Engineer: A binder has to replace the water around a protein's polar backbone and charged side chains while also covering its greasy patches. How does that work out on the PRC-barrel domain-containing protein from Sphingomonadaceae?

The target sequence is: MTDIVSEYRHDLIASDRVEGTVVYNRQGDKLGKISHFMVDKRSGQVRYALLSFGGFLGMGHVHYPLPWSMLAYDTDKGGYVIELAREVLEQAPHYLDEDRPAFDDAYGRNVYQYYGLIYPW

The starting minibinder, 86 residues long, is: SRKSPRELRQIRAMARALGKAMEAAEQGGDTVELSPREAFDWLSLLESQGGKSGPEAMAAFAREYPDLVQEFVREFAEEEAAAARQ

Co-folded model of the target and the binder:
Amino acid sequence: MTDIVSEYRHDLIASDRVEGTVVYNRQGDKLGKISHFMVDKRSGQVRYALLSFGGFLGMGHVHYPLPWSMLAYDTDKGGYVIELAREVLEQAPHYLDEDRPAFDDAYGRNVYQYYGLIYPW
Amino acid sequence: SRKSPRELRQIRAMARALGKAMEAAEQGGDTVELSPREAFDWLSLLESQGGKSGPEAMAAFAREYPDLVQEFVREFAEEEAAAARQ
Repeated sequence: MTDIVSEYRHDLIASDRVEGTVVYNRQGDKLGKISHFMVDKRSGQVRYALLSFGGFLGMGHVHYPLPWSMLAYDTDKGGYVIELAREVLEQAPHYLDEDRPAFDDAYGRNVYQYYGLIYPW
Repeated sequence: SRKSPRELRQIRAMARALGKAMEAAEQGGDTVELSPREAFDWLSLLESQGGKSGPEAMAAFAREYPDLVQEFVREFAEEEAAAARQ
């Protein structure tokens, strides 16, 4: 199991720049930005980072929930890095602003399963 | 015993994130939606309480900084009241 929380904790103590956080792939390509995080009320743990696109040229936003365990913060880039092929992301579960899901356990299991991860809640 | 100005700002930011989470807990559903800054401050709070569950970490932080947490709870409550008058 990757201890992404531990890595994030180290960076959190040393960093105070998180706003508009960009997500990059391993090659350094910008994949998008995190608009929000969805936090589990019971455990306090982050369930997803919402990778969001749009809002440019009159377009609305599209949101891709990413399991939190897939992200690692990189202080040199000032953003998150994820090992994810663009084709995988393009076919991933997503929603438009007006079609926001309930983020219930069925939805969460579907998102985690898509990325090959066990849904821990 | 003396905390740096940066440490005090971080503690204050963590207290604010807790206040928002406490107000959101009164809503239904299983998750709370946080901006990247709020999530950063929230994760900082969890780190500061090392190894505790989320609920235990929140309680421990509120016990450690009770006046500060209450300040933000009152602030969010006032913001809600003002919004309701619109």

Analyst: All the structures and binding effects here are computed, so however reasonable they look, none is a measurement. Each variant is compared with the baseline, the best design up to that point.

Engineer: What does Leu34Ser do in the binder's strand?

Analyst: Computed binding goes down. Leu34 pairs its backbone with target Phe37 and rests its side chain against target Val39. With serine, the binder has no reliable placement. Serine could make the same backbone hydrogen bond, so the likely loss is hydrophobic cover.

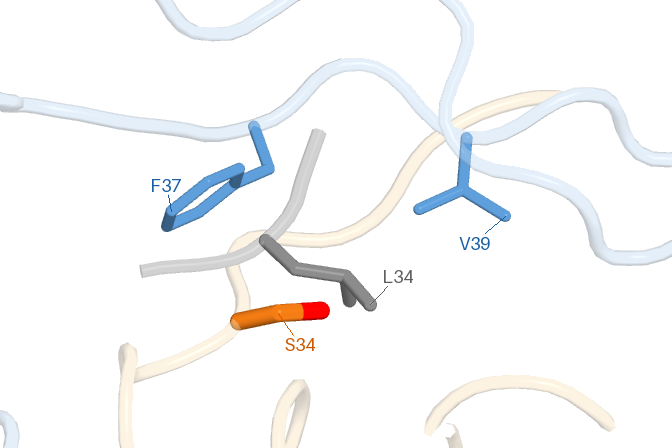
Leu34Ser overlaid on the baseline pose near target Phe37 and Val39, with the old side chain gray, the new one orange and target residues blue. Here and below, any dashes link polar atoms that lie close in one sampled model; the discussion ignores those that don't recur across predictions.

Engineer: And Glu47Asp, in the second helix?

Analyst: Computed binding stays about level. Glu47 forms a salt bridge with target Arg9, whereas the shorter aspartate holds no lasting contact. That bridge appears to contribute little, and the baseline stands.

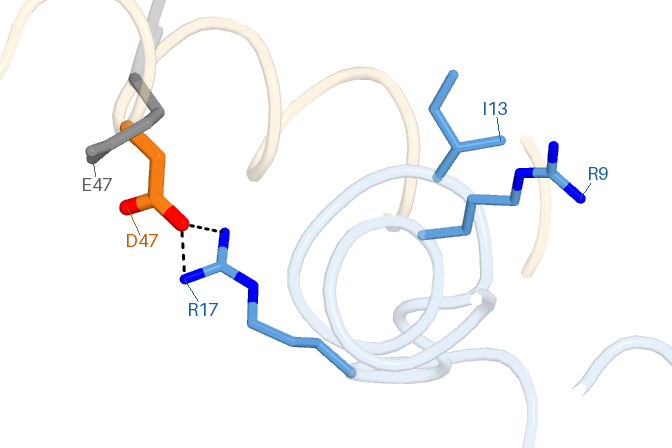
Glu47Asp with target Arg9, Ile13 and Arg17.

Engineer: What about Trp42Leu in the same helix?

Analyst: There is little change in computed binding. Trp42 lies against target Val39 and Gly44 and hydrogen-bonds to the Gly44 backbone. Leucine only grazes them, but binder Val32 gains contact with target Lys41, which may compensate. Tryptophan stays.

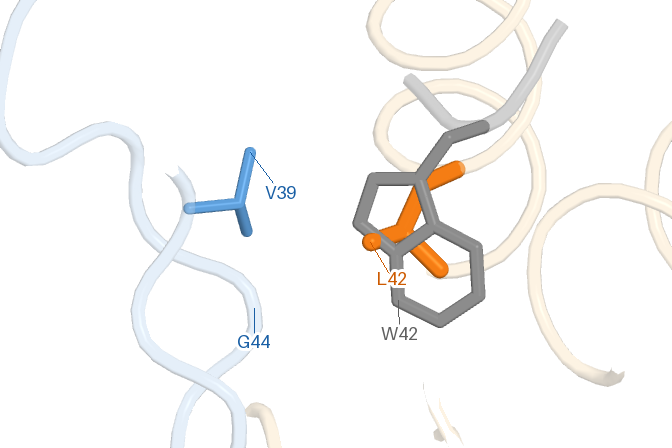
Trp42Leu beside target Val39 and Gly44.

Engineer: How does Asp30Trp fare, in the loop before the strand?

Analyst: It lowers computed binding. Asp30 shares a backbone hydrogen bond with target Lys41 and sits near the like charge of target Asp105. Tryptophan removes that repulsion, yet the complex becomes uncertain, perhaps because the loop needs a small polar residue to keep its shape.

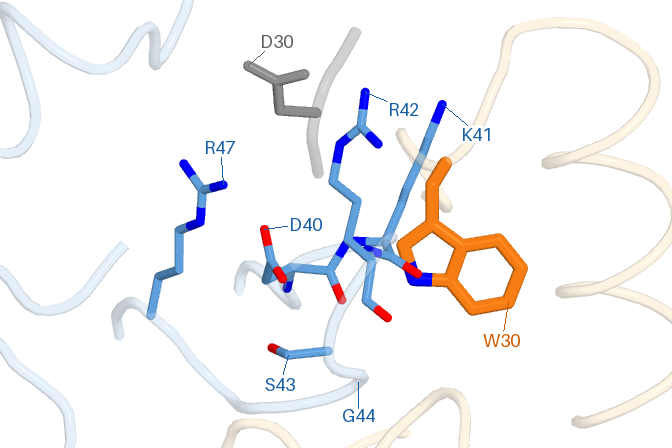
Asp30Trp overlaid on the baseline pose near target Asp40, Lys41 and Arg47.

Engineer: Suppose the strand and helix change together, with Thr31Val/Trp42Leu.

Analyst: Computed binding falls. Thr31 normally meets target Val39 and Arg47, and neither new residue can be placed reliably. Since Trp42Leu alone is neutral on this baseline, suspicion falls on the loss of threonine's hydroxyl, or on the combination.

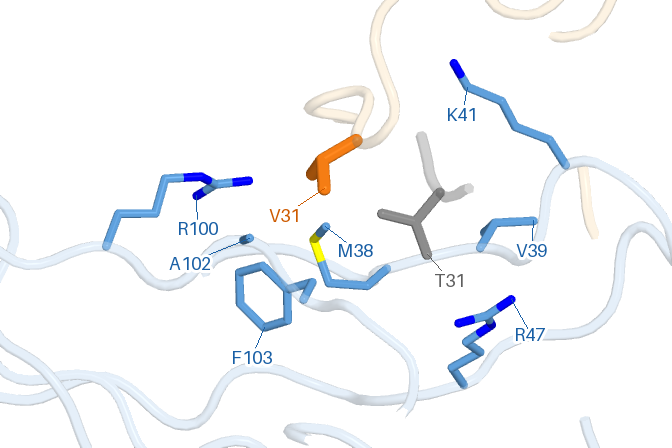
Thr31Val overlaid on the baseline pose near target Met38, Val39 and Arg47.

Engineer: What happens with Thr31Asn?

Analyst: Here too computed binding goes down, and the fit against target Val39 and Arg47 gives way to an uncertain arrangement. Valine keeps threonine's branched shape and asparagine keeps its polarity, so the position may need both.

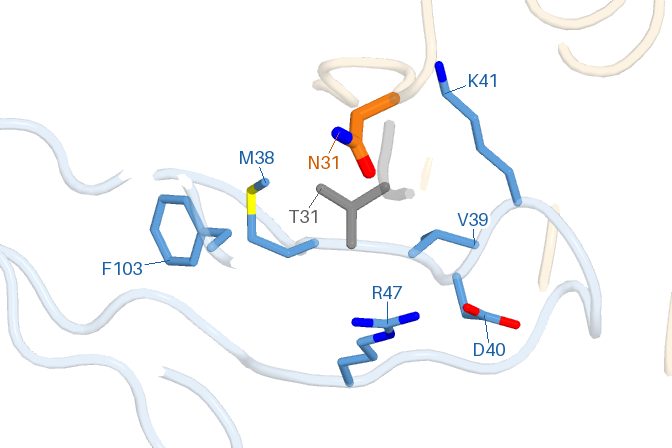
Thr31Asn overlaid on the baseline pose near target Val39, Asp40 and Arg47.

Engineer: And Pro36Arg, at the start of the second helix?

Analyst: That reduces computed binding. Proline's compact ring sits on target Ser35 and Phe37, while the arginine variant finds no dependable docking. A long, charged chain probably suits this partly aromatic surface poorly.

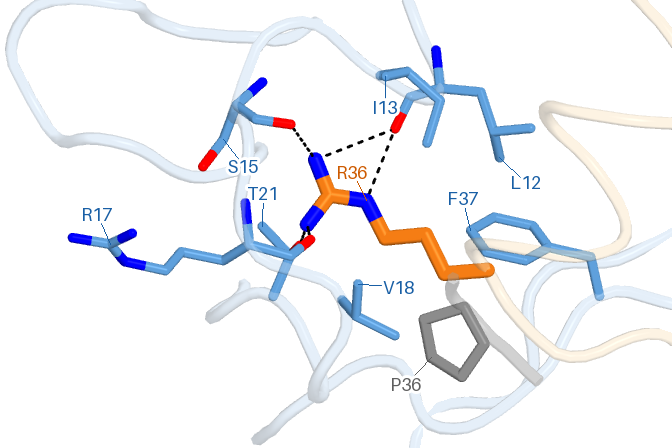
Pro36Arg with target Arg17, Val18, Thr21 and Phe37.

Engineer: What does Ser53Phe do in the loop after that helix?

Analyst: Computed binding drops. Ser53 has no persistent target contact, and with phenylalanine the binder's position is unclear. The contacts don't explain this loss.

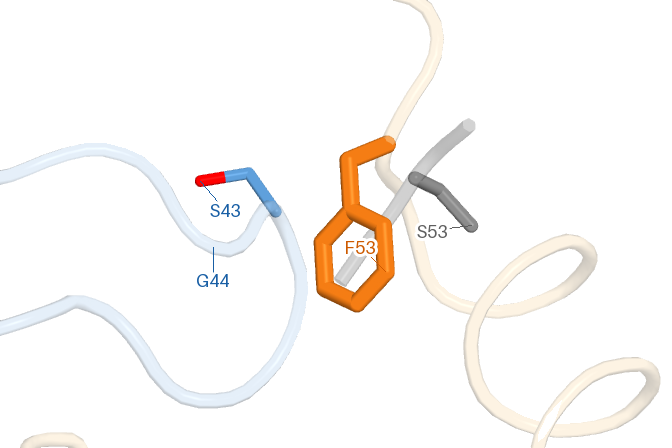
Ser53Phe near target Ser43 and Gly44.

Engineer: Back in the second helix, how about Leu46Glu?

Analyst: The substitution takes computed binding down. Leu46 covers target Gly44, and glutamate leaves no convincing complex. Glycine exposes its backbone to close packing, and a carboxylate there would plausibly shed water without gaining a partner.

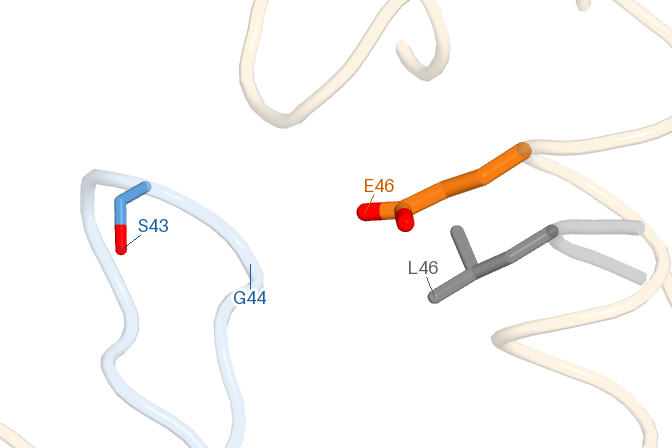
Leu46Glu beside target Ser43 and Gly44.

Engineer: What about Ala25Met, in the first helix?

Analyst: Computed binding goes up, and this becomes the baseline. Alanine scarcely reaches target Lys41, whereas methionine lies against it. Lysine has a long hydrocarbon stem beneath its charge, which likely offers a surface for a flexible nonpolar side chain.

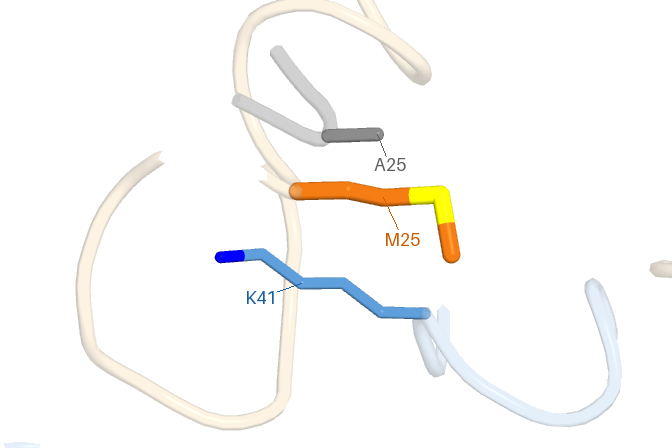
Ala25Met beside target Lys41.

Engineer: How does Phe40Trp/Ser44Glu do in the second helix?

Analyst: Computed binding falls sharply. Binder Phe40 touches target Ile13, binder Ser44 has no regular partner, and the variant has no trustworthy placement. The larger ring, the added charge or both could be responsible.

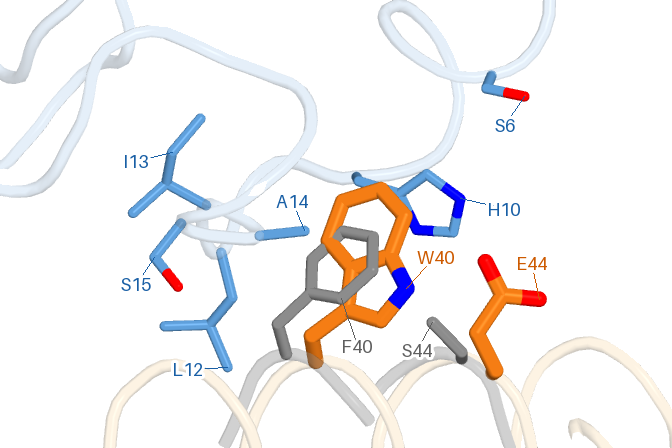
Phe40Trp/Ser44Glu with target His10, Leu12, Ile13 and Ala14.

Engineer: With Met25 in place, what does Trp42Leu do?

Analyst: This time computed binding goes far down. Tryptophan's packing on target Val39 and Gly44 is replaced by a poorly defined complex. The contacts don't show why the background matters so much, but a substitution tolerated in one design need not be tolerated in the next.

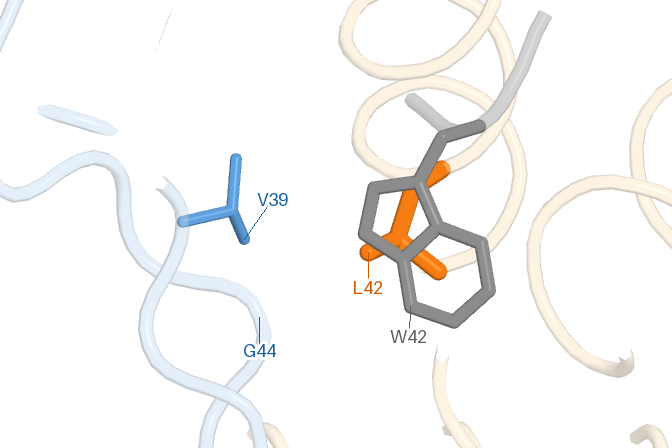
Trp42Leu in the Met25 design, with target Val39 and Gly44.

Engineer: And Gly28Pro, in the loop after the first helix?

Analyst: It raises computed binding and is carried forward. Gly28 makes a backbone hydrogen bond to target Lys41, which proline only brushes, and binder Trp42 loses its packing on target Val39. The contacts therefore don't account for the gain. Proline may stiffen the loop, reducing the cost of ordering it.

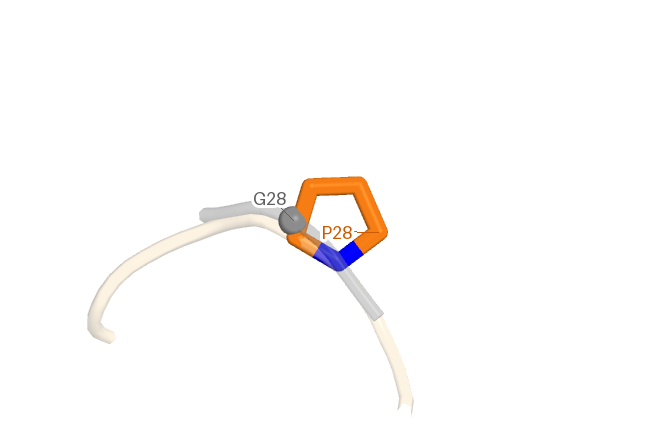
Gly28Pro, with no target residue close enough to be drawn.

Engineer: What comes of Glu33Arg/Arg37Pro, in the strand and second helix?

Analyst: Computed binding is essentially unchanged, so neither is kept. Arg33 retains glutamate's hydrogen bond to target His36 and its packing on target His36 and Met38, but the salt bridge with target Arg100 becomes a contact between like charges. Binder Pro37 skims target Asp16 and Arg17, where arginine had no stable contact. Packing may matter more than charge at binder position 33, though the substitutions could offset each other.

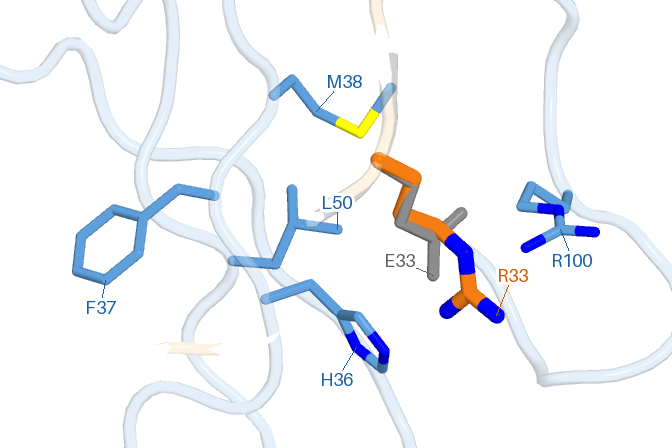
Glu33Arg with target His36, Met38 and Arg100.

Engineer: How about Leu34Gln/Pro36Glu?

Analyst: There is a large drop in computed binding. Leu34 engages target Phe37 and Val39, and Pro36 rests on target Thr21, Ser35 and Phe37. With both made polar, no clear binding mode remains. Their effects can't be separated, but the result agrees with the earlier losses at each position.

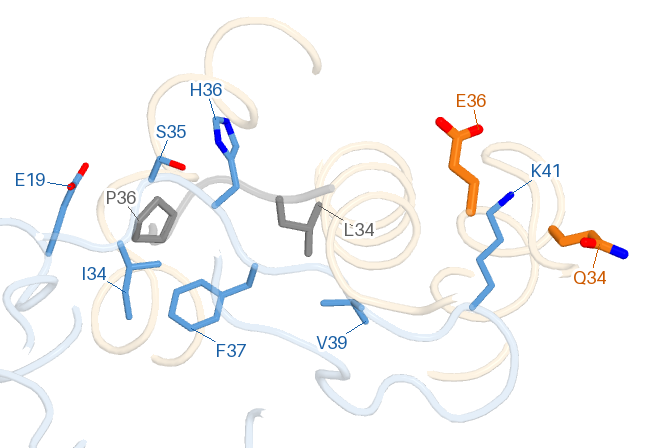
Leu34Gln/Pro36Glu overlaid on the baseline pose near target Ser35, Phe37 and Val39.

Engineer: And Gln10Glu/Pro28Trp, in the first helix and its following loop?

Analyst: Computed binding goes down steeply. Gln10 has no consistent target contact and Pro28 only lightly meets target Lys41, yet the variant cannot be positioned with confidence. Losing proline's restraint is a possible cause, though the new charge can't be excluded.

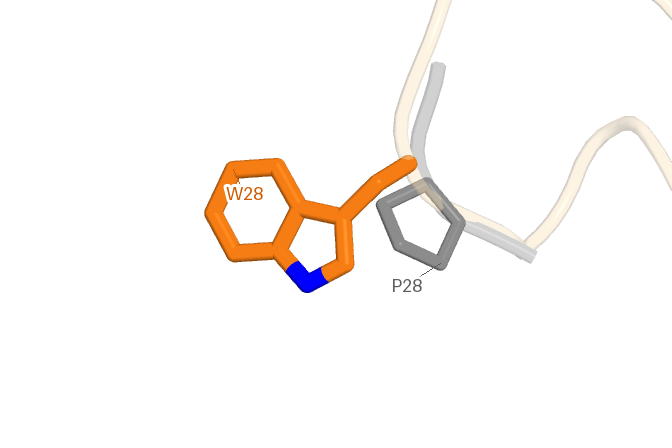
Pro28Trp, with no target residue near enough to show.

Engineer: What does Trp42Leu do with both Met25 and Pro28 present?

Analyst: It brings computed binding down. Trp42 packs and hydrogen-bonds at target Gly44, while leucine keeps no stable contact, and binder Pro36 loses target Ser35. Leucine lacks the indole's reach and hydrogen-bond donor, which seems to matter in some backgrounds and not in the starting one.

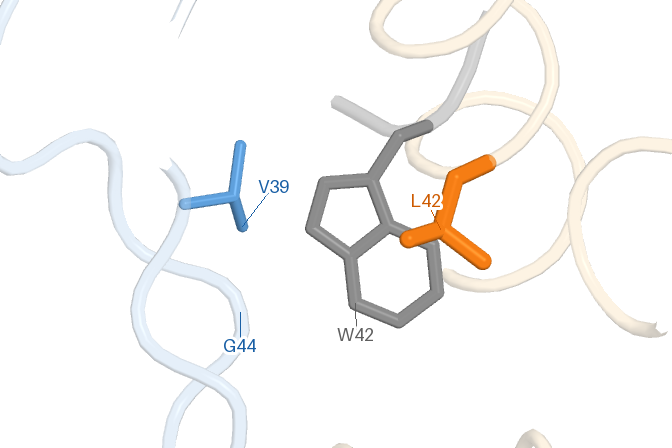
Trp42Leu in the Met25 and Pro28 design, with target Val39 and Gly44.

Engineer: What about Ala21Val/Glu47Lys, across the first two helices?

Analyst: Computed binding goes up by a large margin, making this the baseline. Binder position 21 has no steady target contact either way, and Lys47 gives up glutamate's faint touch on target His10. Elsewhere, binder Pro28 gains a backbone hydrogen bond to target Lys41, and binder Trp42 regains target Val39. The benefit looks indirect, perhaps through internal packing or overall charge, and neither substitution can be credited alone.

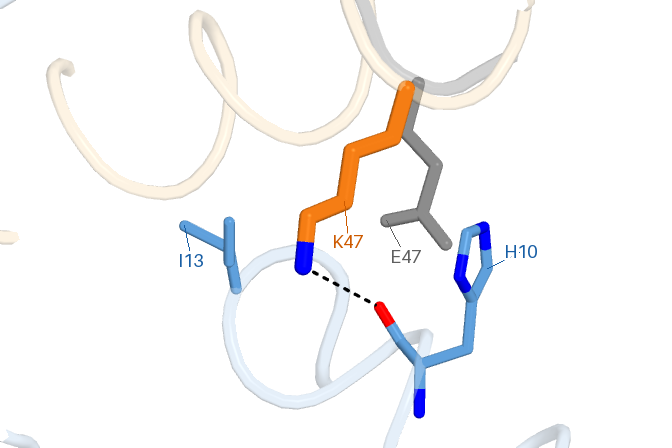
Glu47Lys with target His10 and Ile13.

Engineer: How does Asp41Thr fare in the second helix?

Analyst: Computed binding falls a long way. Binder Asp41 has no fixed target partner, while threonine meets target Tyr8. Binder Glu7 and Gln10 also pick up target Arg9, and binder Ile11 reaches target Val5. However, binder Ala24 and Pro28 lose their backbone hydrogen bonds to target Lys41, which suggests those are worth more than the added contacts.

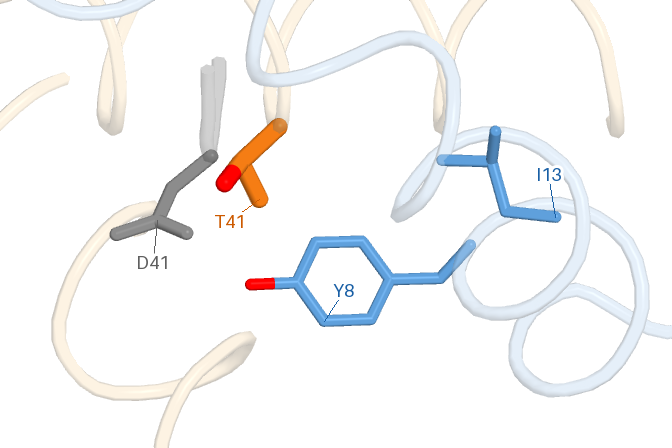
Asp41Thr with target Tyr8 and Ile13.

Engineer: Which design comes out best overall?

Analyst: The one carrying Ala21Val/Ala25Met/Gly28Pro/Glu47Lys, with a confidently modelled interface and computed binding far above the start. Its sequence is: SRKSPRELRQIRAMARALGKVMEAMEQPGDTVELSPREAFDWLSLLKSQGGKSGPEAMAAFAREYPDLVQEFVREFAEEEAAAARQ

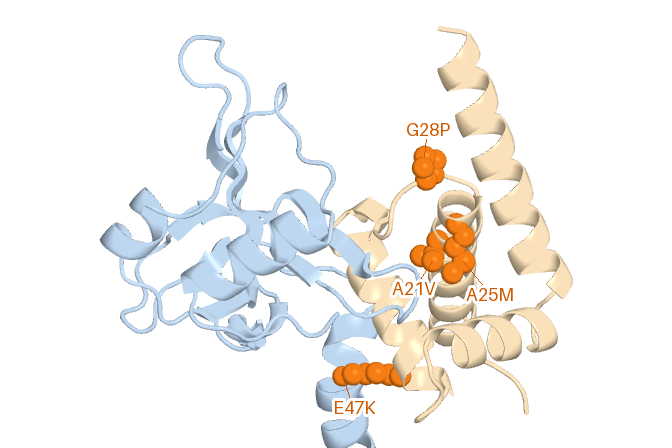
The final complex, with the target pale blue, the binder pale orange and side chains that differ from the start as orange spheres.

Engineer: So what does this target want from a binder?

Analyst: The predictions favor backbone pairing, with binder Asp30, Val32 and Leu34 bonded to target Lys41, Val39 and Phe37. Target Lys41 is also held by the binder backbone at Ala24, Gln27, Pro28 and Gly29, with nonpolar Met25 alongside. In that region they prefer a rigid proline at binder position 28 and a small, branched, polar threonine at 31.

They also favor hydrophobic cover, with binder Leu34 on target Val39, compact Pro36 on target Phe37, and Trp42 reaching target Val39 and Gly44. Binder Phe40 and Leu46 are best retained, and Val21 and Lys47 are supported as a pair. The salt bridges to target Arg9 and Arg100 appear less important.

On the binder, they argue against polar or charged replacements at 34, 36 and 46, bulky aromatics at loop positions 30 and 53, and extra contacts that come at the expense of the hydrogen bonds around target Lys41.